Mutating a nanobody against a LytTR-type domain

The target was an HTH LytTR-type domain-containing protein from Bacillales, and the sequence used may represent just one domain of it. The site lay mostly on its beta strands, where hydrophobic side chains sat among charged ones.

Here is the target: MIEQIKQNYISLIGLKEETTYSLIADDLYYIESVDSKTFIYDENHVYESNKKLYELEKLLESTHFIRISKNLIVNTMYVDHVRALFNGRFEATLTNGEKVIVNRHYAKSFKEKFLK

And here is the starting nanobody: QVQLVESGGGLVQAGGSLRLSCAASGNIFSRYTWGWYRQTPGSQRELVATISIDRAIGAGNTNYVDSVKGRFTISGDNAKNTVYLQMSSLKPEDTAVYYCNLIGYILGDGGKYDYWGQGTQVTVSS

Co-folded model of the target and the binder:
């Protein structure tokens, strides 16, 4: 299955238990790099991607996804609220209650995406 | 709100076995550590065992206090958000209130959140 950018839908490819899935980007919460592997998270499941974080960042640049640290891309559609931290960082709370830290280097672009 | 509920405690003869369970409701963390602790009256709560969980890569390291190594086994069931402590070859000195603990980690070099159960009594008779 080939990843494609479509006018109304952007899809990513995820692997879980030897099955390949077409994942609709708007259903996904965040993407994380762990031990040089890339993982895609929806509300309940984790999938592995064969792409690096920077490649996914590029594919998703027209979406609500934004890079928030060296290892994390978050979907701002699922950010419920943010709290300012010391030294220009943010703690973002997702709609499922999970919290992530927005690094100072990424804070401006995050706010632009989140508040848009 | 994460809430932890322990079960499985009770009275058992020395040499016997018990299995403690702790279920989490509302656990939203992708990375977290389960712990079992125990406490006797007048003493500090002491660590018994831990197991680390990562939703992407699975169950990680376990750790045990020396006094229970080879007798107790900690394990997790990620699908049920439940941790177990299998206790075997129980001794009177294992008598205590056992507490379940969950530490949820904030991604991106953040802090952590600490949750505790109410405890379950284990009594080992001679």
């Amino acid at each position: 299955m080939i990843e494609q950018i479509k006018q109304n839908y952007i899809s990513l490819i995820g692997l879980k238990e030897e099955t390949t899935y077409s994942l609709i980007a708007d259903d996904l919460y965040y993407i994380e790099s762990v031990d040089s592997k890339t993982f895609i998270y929806d509300e309940n499941h984790v999938y592995e991607s064969n792409k690096k974080l920077y490649e996914l960042e590029k594919l998703l640049e027209s979406t609500h996804f934004i890079r928030i640290s060296k290892n994390l891309i978050v979907n701002t559609m699922y950010v419920d609220h943010v709290r300012a931290l010391f030294n220009g960082r943010f703690e973002a709370t997702l709609t499922n209650g999970e919290k992530v830290i927005v690094n100072r280097h990424y804070a401006k672009s995050f706010k632009e995406k989140f508040l848009k | 709100q994460v809430q932890l509920v322990e079960s499985g405690g009770g009275l058992v003869q020395a040499g016997g076995s018990l299995r403690l369970s702790c279920a989490a409701s509302g656990n939203i963390f992708s990375r977290y550590t389960w712990g079992w602790y125990r406490q006797t009256p007048g003493s500090q709560r002491e660590l018994v065992a831990t197991i680390s969980i990562d939703r992407a890569i699975g169950a990680g390291n376990t750790n045990y206090v020396d006094s229970v190594k080879g007798r107790f086994t900690i394990s997790g069931d990620n699908a049920k958000n439940t941790v177990y402590l299998q206790m075997s070859s129980l001794k009177p000195e294992d008598t205590a209130v056992y507490y379940c603990n969950l530490i949820g980690y904030i991604l991106g070099d953040g802090g952590k959140y600490d949750y505790w159960g109410q405890g379950t009594q284990v009594t080992v008779s001679s």

All the structures were modeled, so please take every effect on binding as a prediction rather than a measurement. Numbering runs sequentially along each chain and follows no antibody scheme.

At the start, all three binding loops touched the target. In CDR1, Ser30 and Arg31 made polar contacts. In CDR2, Ala56 and Ile57 rested on target Phe39, while CDR3 ran alongside target Lys99 to Ile101. Each trial was built on, and compared with, the best design so far, which I'll call the reference.

Trial 1, p.Leu107Val/p.Tyr113Asn, was predicted to bind far more weakly. In CDR3, Leu107 had nestled against target Tyr30 and Leu72 and paired its backbone with Lys99 and Ile101, while Tyr113 had leaned on target Lys99. The variant could not be placed reliably, and we cannot separate the effects of the two mutations.

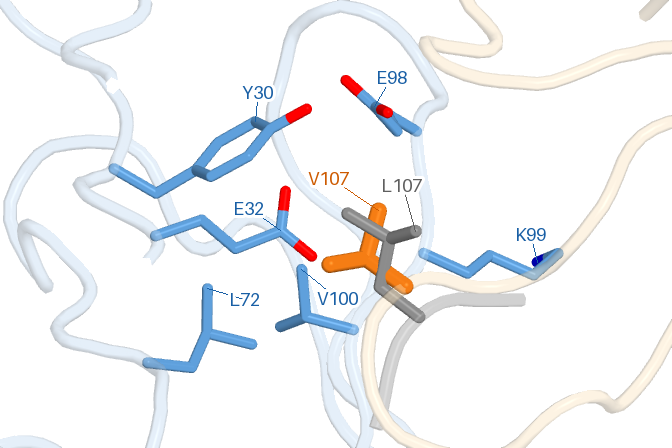
Here is p.Leu107Val, old side chain gray and new orange, with target Tyr30, Leu72, Lys99 and Val100 in blue. Dashes in these pictures mark polar contacts in a single prediction; the discussion ignores those that don't recur across predictions.

Trial 2 combined p.Ile28Lys/p.Ile106Leu, and predicted binding stayed about the same. In CDR1, Ile28 had lain against target Gly97 and Glu98, which lysine only grazed. In CDR3, Leu106 kept target Lys99 and Ile101 but lost Val100. New contacts elsewhere, including hydrogen bonds from binder Tyr113 to target Arg83 and Glu91, may have compensated.

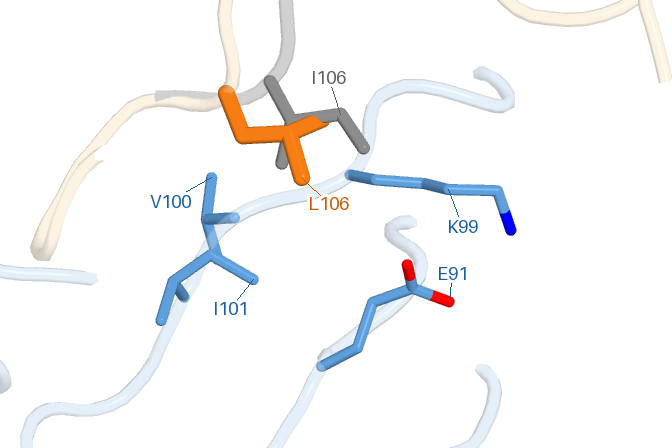
The p.Ile106Leu mutation appears beside target Glu91, Lys99, Val100 and Ile101.

With p.Ser30Asn/p.Gly110Leu, trial 3 was predicted to bind much more weakly. Binder Ser30 had hydrogen-bonded to target Tyr30 and Glu98, and Gly110 in CDR3 had just brushed target Ile101. No dependable pose emerged. Both mutations enlarged a small residue, so crowding at either place was plausible.

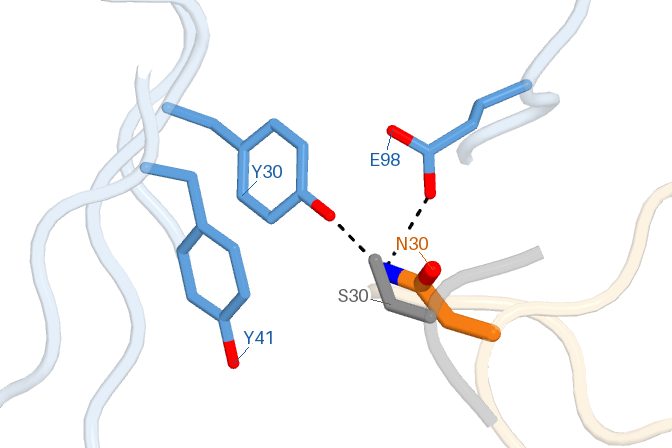
Target Tyr30, Tyr41 and Glu98 are drawn around p.Ser30Asn.

In trial 4, p.Arg31Ser/p.Tyr113Ile was predicted to bind about as well as the reference. Binder Arg31's salt bridge to target Glu32 disappeared, as did Tyr113's contact with target Lys99, and neither replacement found a steady partner. The contacts do not explain why this cost so little.

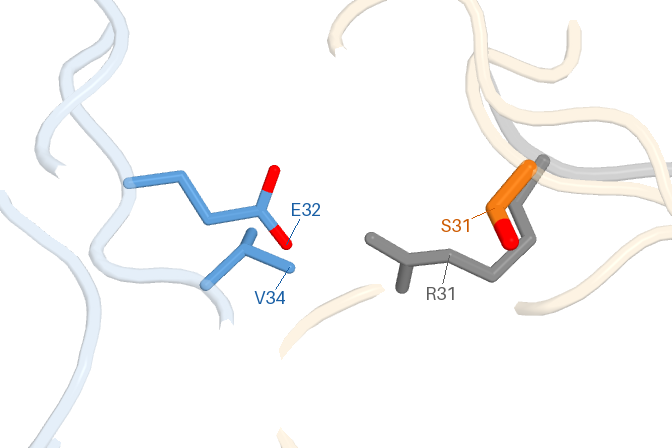
This view shows p.Arg31Ser with target Glu32 and Val34.

Trial 5, p.Ile28Thr/p.Tyr113Phe, also left predicted binding essentially unchanged. Thr28 traded packing against target Gly97 and Glu98 for a hydrogen bond to the Asn96 backbone, and binder Phe29 took over those contacts. Phe113 still lay against target Lys99. The starting design remained the reference.

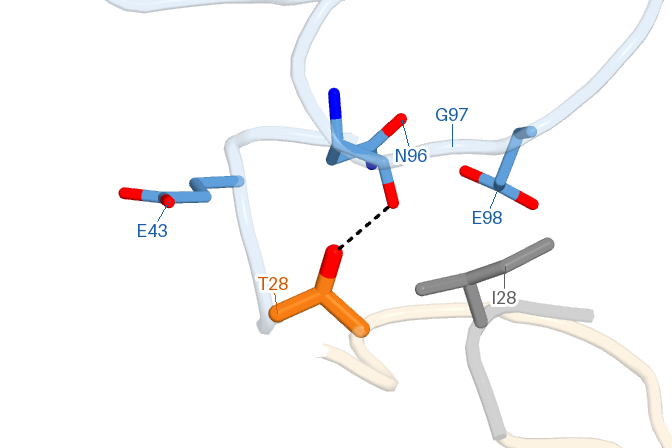
We see p.Ile28Thr near target Asn96, Gly97 and Glu98.

Trial 6 introduced p.Ile106Thr/p.Leu107Val, which was predicted to bind more tightly and became the reference. Thr106 stayed against target Lys99 and Ile101 while giving up Val100. Val107 preserved leucine's packing and backbone hydrogen bonds, and also reached target Glu98 and Val100. Further along CDR3, the Asp109 backbone bonded to target Arg89, and Tyr113 to target Arg83 and Glu91.

Threonine and valine are compact and beta-branched, a shape that favors an extended backbone, so together they may have suited pairing with the target's strand. Neither can take sole credit, but valine, also present in trial 1, was evidently acceptable in this company.

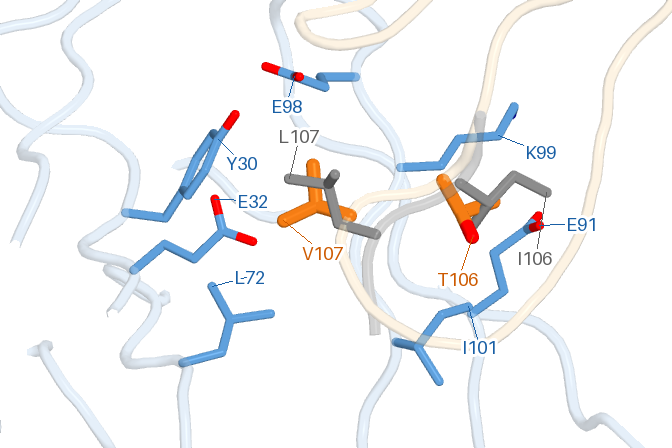
The pair p.Ile106Thr/p.Leu107Val is shown with target Tyr30, Leu72, Glu98, Lys99 and Ile101.

For trial 7, p.Val107Asn/p.Tyr113Arg, the prediction was far weaker binding, with no trustworthy pose. Asparagine put a polar amide where valine had met target Tyr30, Leu72 and Val100. Arginine put a positive charge where tyrosine had met target Arg83 and Lys99. Either mismatch could have been responsible.

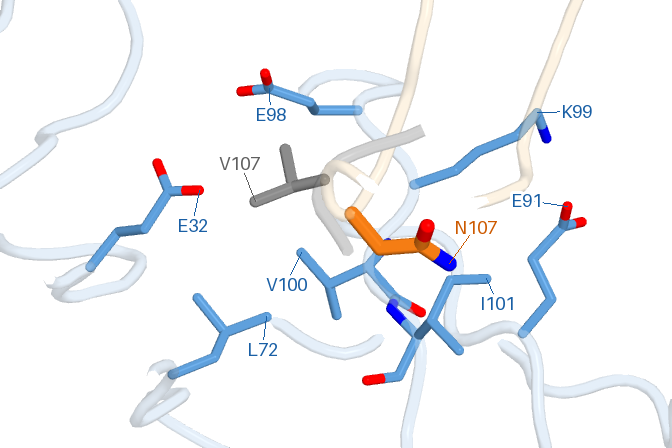
Laid onto the earlier design's pose, p.Val107Asn appears with target Leu72, Lys99, Val100 and Ile101.

Trial 8 made the single mutation p.Arg31Lys, and it was predicted to bind more tightly. Lysine kept the salt bridge to target Glu32, while Ile57 in CDR2 gained a contact with target Val34. Since losing that bridge had been tolerated in trial 4, the benefit may have come from how the shorter side chain let the loops settle. Lys31 was carried forward.

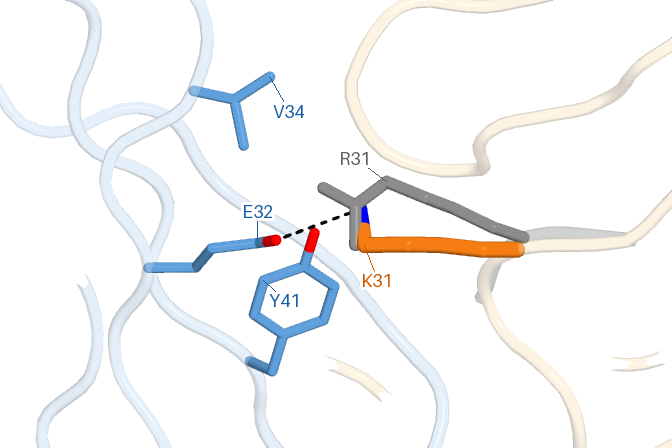
Target Glu32, Val34 and Tyr41 accompany p.Arg31Lys.

Trial 9 tested p.Tyr113Phe, which was predicted to bind about as tightly as the reference. Removing the hydroxyl removed the hydrogen bonds to target Arg83 and Glu91, but the ring stayed on Lys99. Those bonds apparently added little, perhaps because water could replace them. The reference kept its tyrosine.

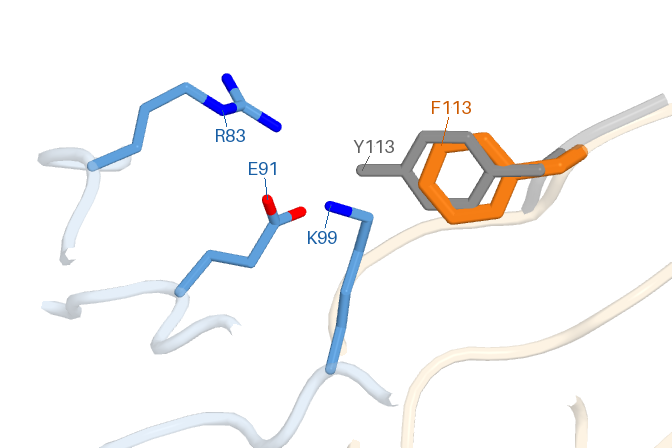
Here p.Tyr113Phe is drawn with target Arg83, Glu91 and Lys99.

In trial 10, p.Arg55Ile/p.Val107Leu was predicted to bind more weakly. In CDR2, Arg55 had hardly reached target Val46, whereas isoleucine settled against Tyr41. Leu107 retained the backbone pairing and most of valine's contacts, but lost target Glu32. That fitted a preference for valine, although the mutation at 55 could also have mattered.

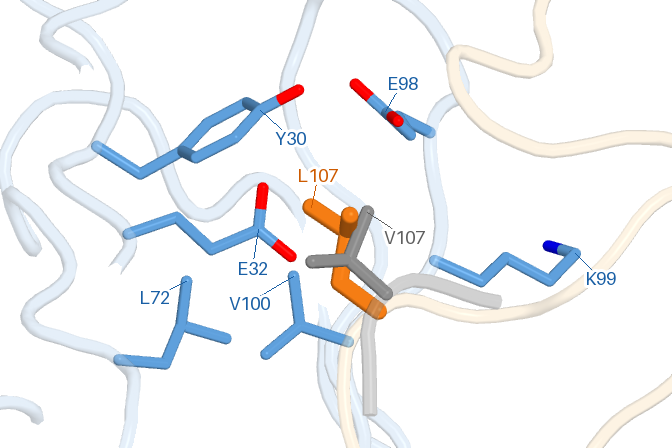
This close-up places p.Val107Leu among target Tyr30, Glu32, Leu72 and Val100.

Trial 11, p.Thr106Glu, gave weaker predicted binding. Like threonine, glutamate touched target Lys99 and Ile101, but it also brought its negative charge close to target Glu91. Repulsion there probably outweighed any attraction to the lysine.

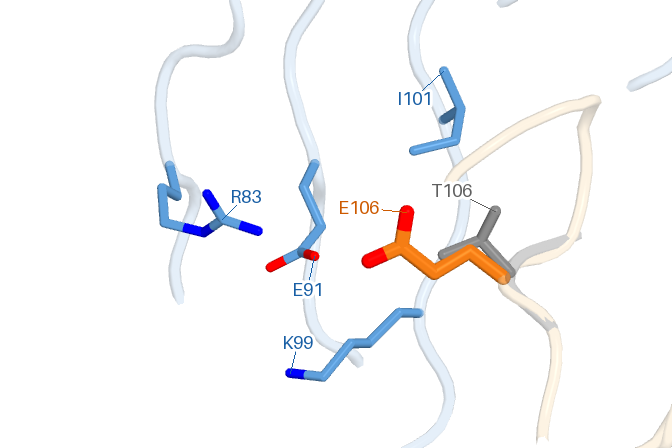
Target Arg83, Glu91, Lys99 and Ile101 are shown around p.Thr106Glu.

Trial 12 brought p.Gly110Leu, and the nanobody was predicted to bind far more weakly. Glycine had only skimmed target Arg89 and Ile101, yet with leucine there was no convincing bound arrangement. Glycine takes little room and permits unusual backbone angles, and CDR3 may have needed either property. This mutation might therefore have been enough to account for trial 3.

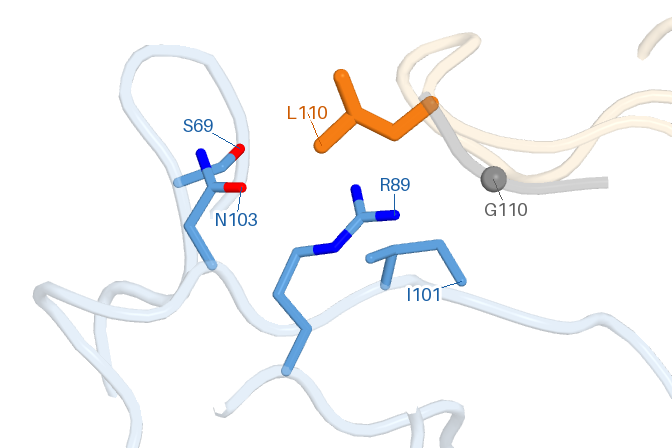
We see p.Gly110Leu with target Ser69, Arg89, Ile101 and Asn103.

With p.Thr106Ser/p.Asp109His in trial 13, predicted binding fell sharply, and the pose was too uncertain to interpret. Serine lacked the methyl group of the threonine that had sat against target Lys99 and Ile101. Histidine replaced an acidic residue whose backbone had bonded to target Arg89. Lost packing, lost charge or an altered loop shape could each have contributed.

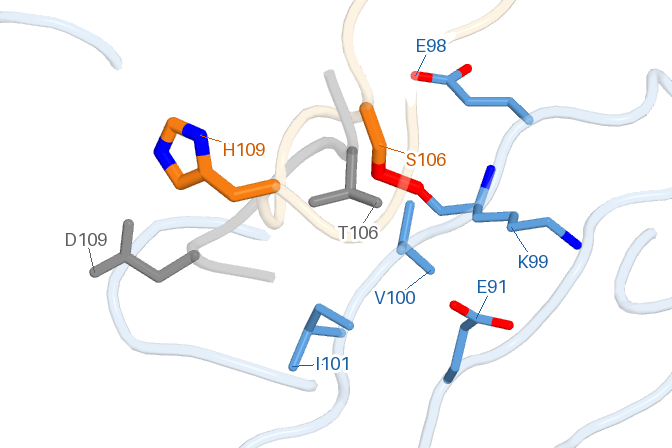
The pair p.Thr106Ser/p.Asp109His appears with target Glu91, Lys99, Val100 and Ile101.

Trial 14, p.Ser30Arg/p.Gly110Ser, was predicted to bind much more weakly. Arg30 gave up serine's hydrogen bonds to target Tyr30 and Glu98, instead touching Tyr41 and forming a salt bridge with Glu32. Binder Lys31 lost its own bridge to that glutamate, so one ion pair had merely replaced another. Ser110 made no lasting contact, and removing the glycine may have added to the damage.

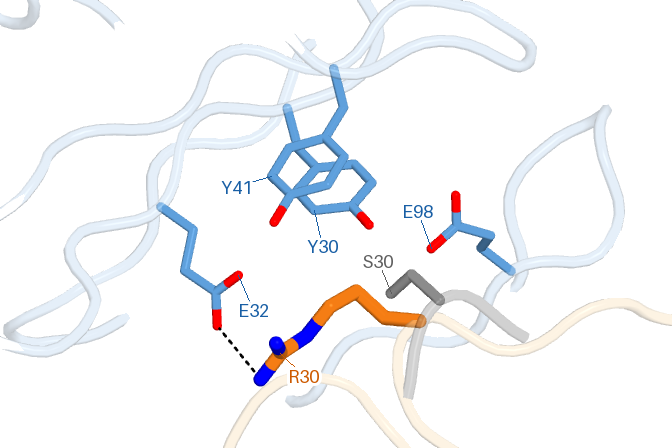
This view shows p.Ser30Arg beside target Tyr30, Glu32, Tyr41 and Glu98.

Trial 15 paired p.Asp109Met/p.Tyr113Arg, and the prediction was again far weaker binding, without a reliable pose. Binder Asp109 had sat by target Arg89, and Tyr113 by target Arg83, Glu91 and Lys99. Both mutations made CDR3 more positive beside this largely basic patch, which suggested repulsion without singling out either one.

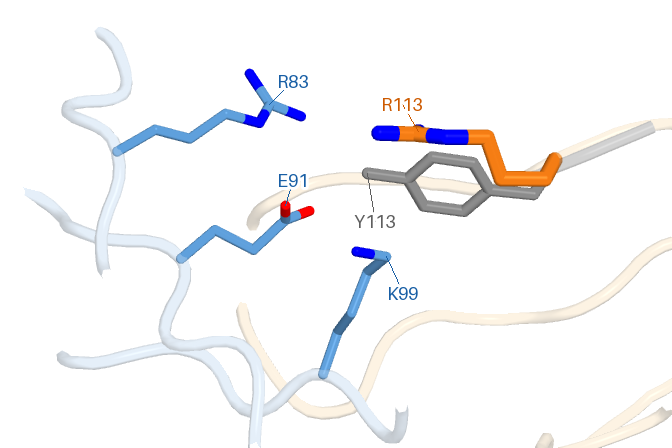
Overlaid on the earlier design's pose, p.Tyr113Arg is shown with target Arg83, Glu91 and Lys99.

In trial 16, p.Thr106Tyr was predicted to bind far more weakly. Locally, tyrosine kept threonine's partners, added target Val100 and hydrogen-bonded to Glu91. But the nanobody shifted, so that its Ile28 left target Gly97 and its Ile57 left target Val34 and Phe39. Making room for the large ring seems to have come at the expense of the other two loops.

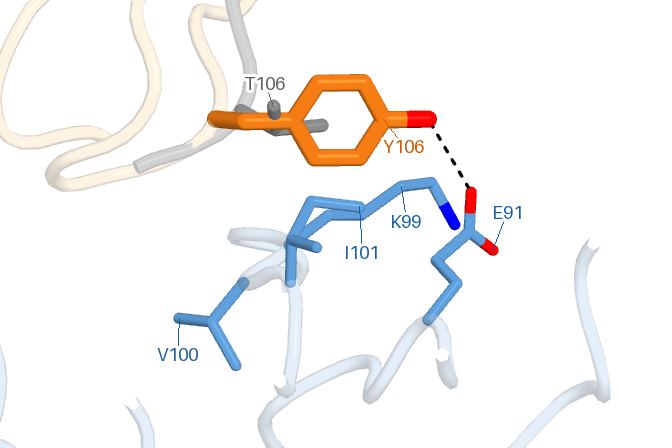
Target Glu91, Lys99, Val100 and Ile101 are drawn with p.Thr106Tyr.

Trial 17 introduced p.Ile28His/p.Phe29Trp, which was predicted to bind more tightly, and both CDR1 mutations were kept. His28 stayed against target Gly97 and added a hydrogen bond to its backbone, something isoleucine's side chain cannot offer. Phe29 had scarcely touched target Glu98, whereas tryptophan lay against Lys99, whose long side chain suits a broad aromatic face. Either contact, or both, may have supplied the gain.

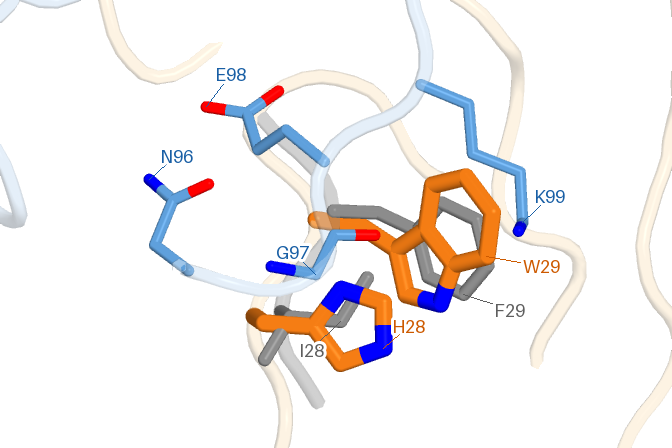
Here is p.Ile28His/p.Phe29Trp with target Asn96, Gly97, Glu98 and Lys99.

That was the best design overall. It carried p.Ile28His/p.Phe29Trp/p.Arg31Lys/p.Ile106Thr/p.Leu107Val and was predicted to bind far more tightly than the starting nanobody, through a confidently modeled interface.

Its sequence was: QVQLVESGGGLVQAGGSLRLSCAASGNHWSKYTWGWYRQTPGSQRELVATISIDRAIGAGNTNYVDSVKGRFTISGDNAKNTVYLQMSSLKPEDTAVYYCNLIGYTVGDGGKYDYWGQGTQVTVSS

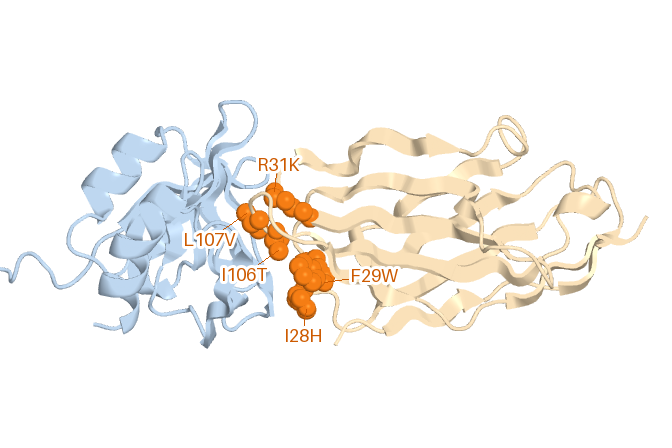
The whole final complex shows the target in pale blue, the binder in pale orange and the side chains that differ from the start as orange spheres.

So what did this target want from a binder? The predictions favored a CDR3 that paired its backbone with target Lys99 and Ile101, with a compact, uncharged threonine at binder position 106 and a hydrophobic valine at 107. They favored glycine at 110, despite its sparse contacts. At 113, tyrosine and phenylalanine served about equally, and isoleucine was tolerated in one pair.

In CDR1, they favored a small hydrogen-bonding serine at 30, facing target Tyr30 and Glu98, although its replacements always came with a mutation at 110. Lysine was preferred to arginine at 31, opposite target Glu32, and His28 and Trp29 were favored together. In CDR2, the nonpolar Ala56 and Ile57 covered target Phe39, but were never varied.

The predictions argued against a negative charge or a bulky ring at binder position 106, and against leucine at 110. Less certainly, because these came only in pairs, they argued against asparagine at 107, asparagine or arginine at 113, and replacing Asp109. Overall, they favored side chains that fitted locally while leaving all three loops seated on the target.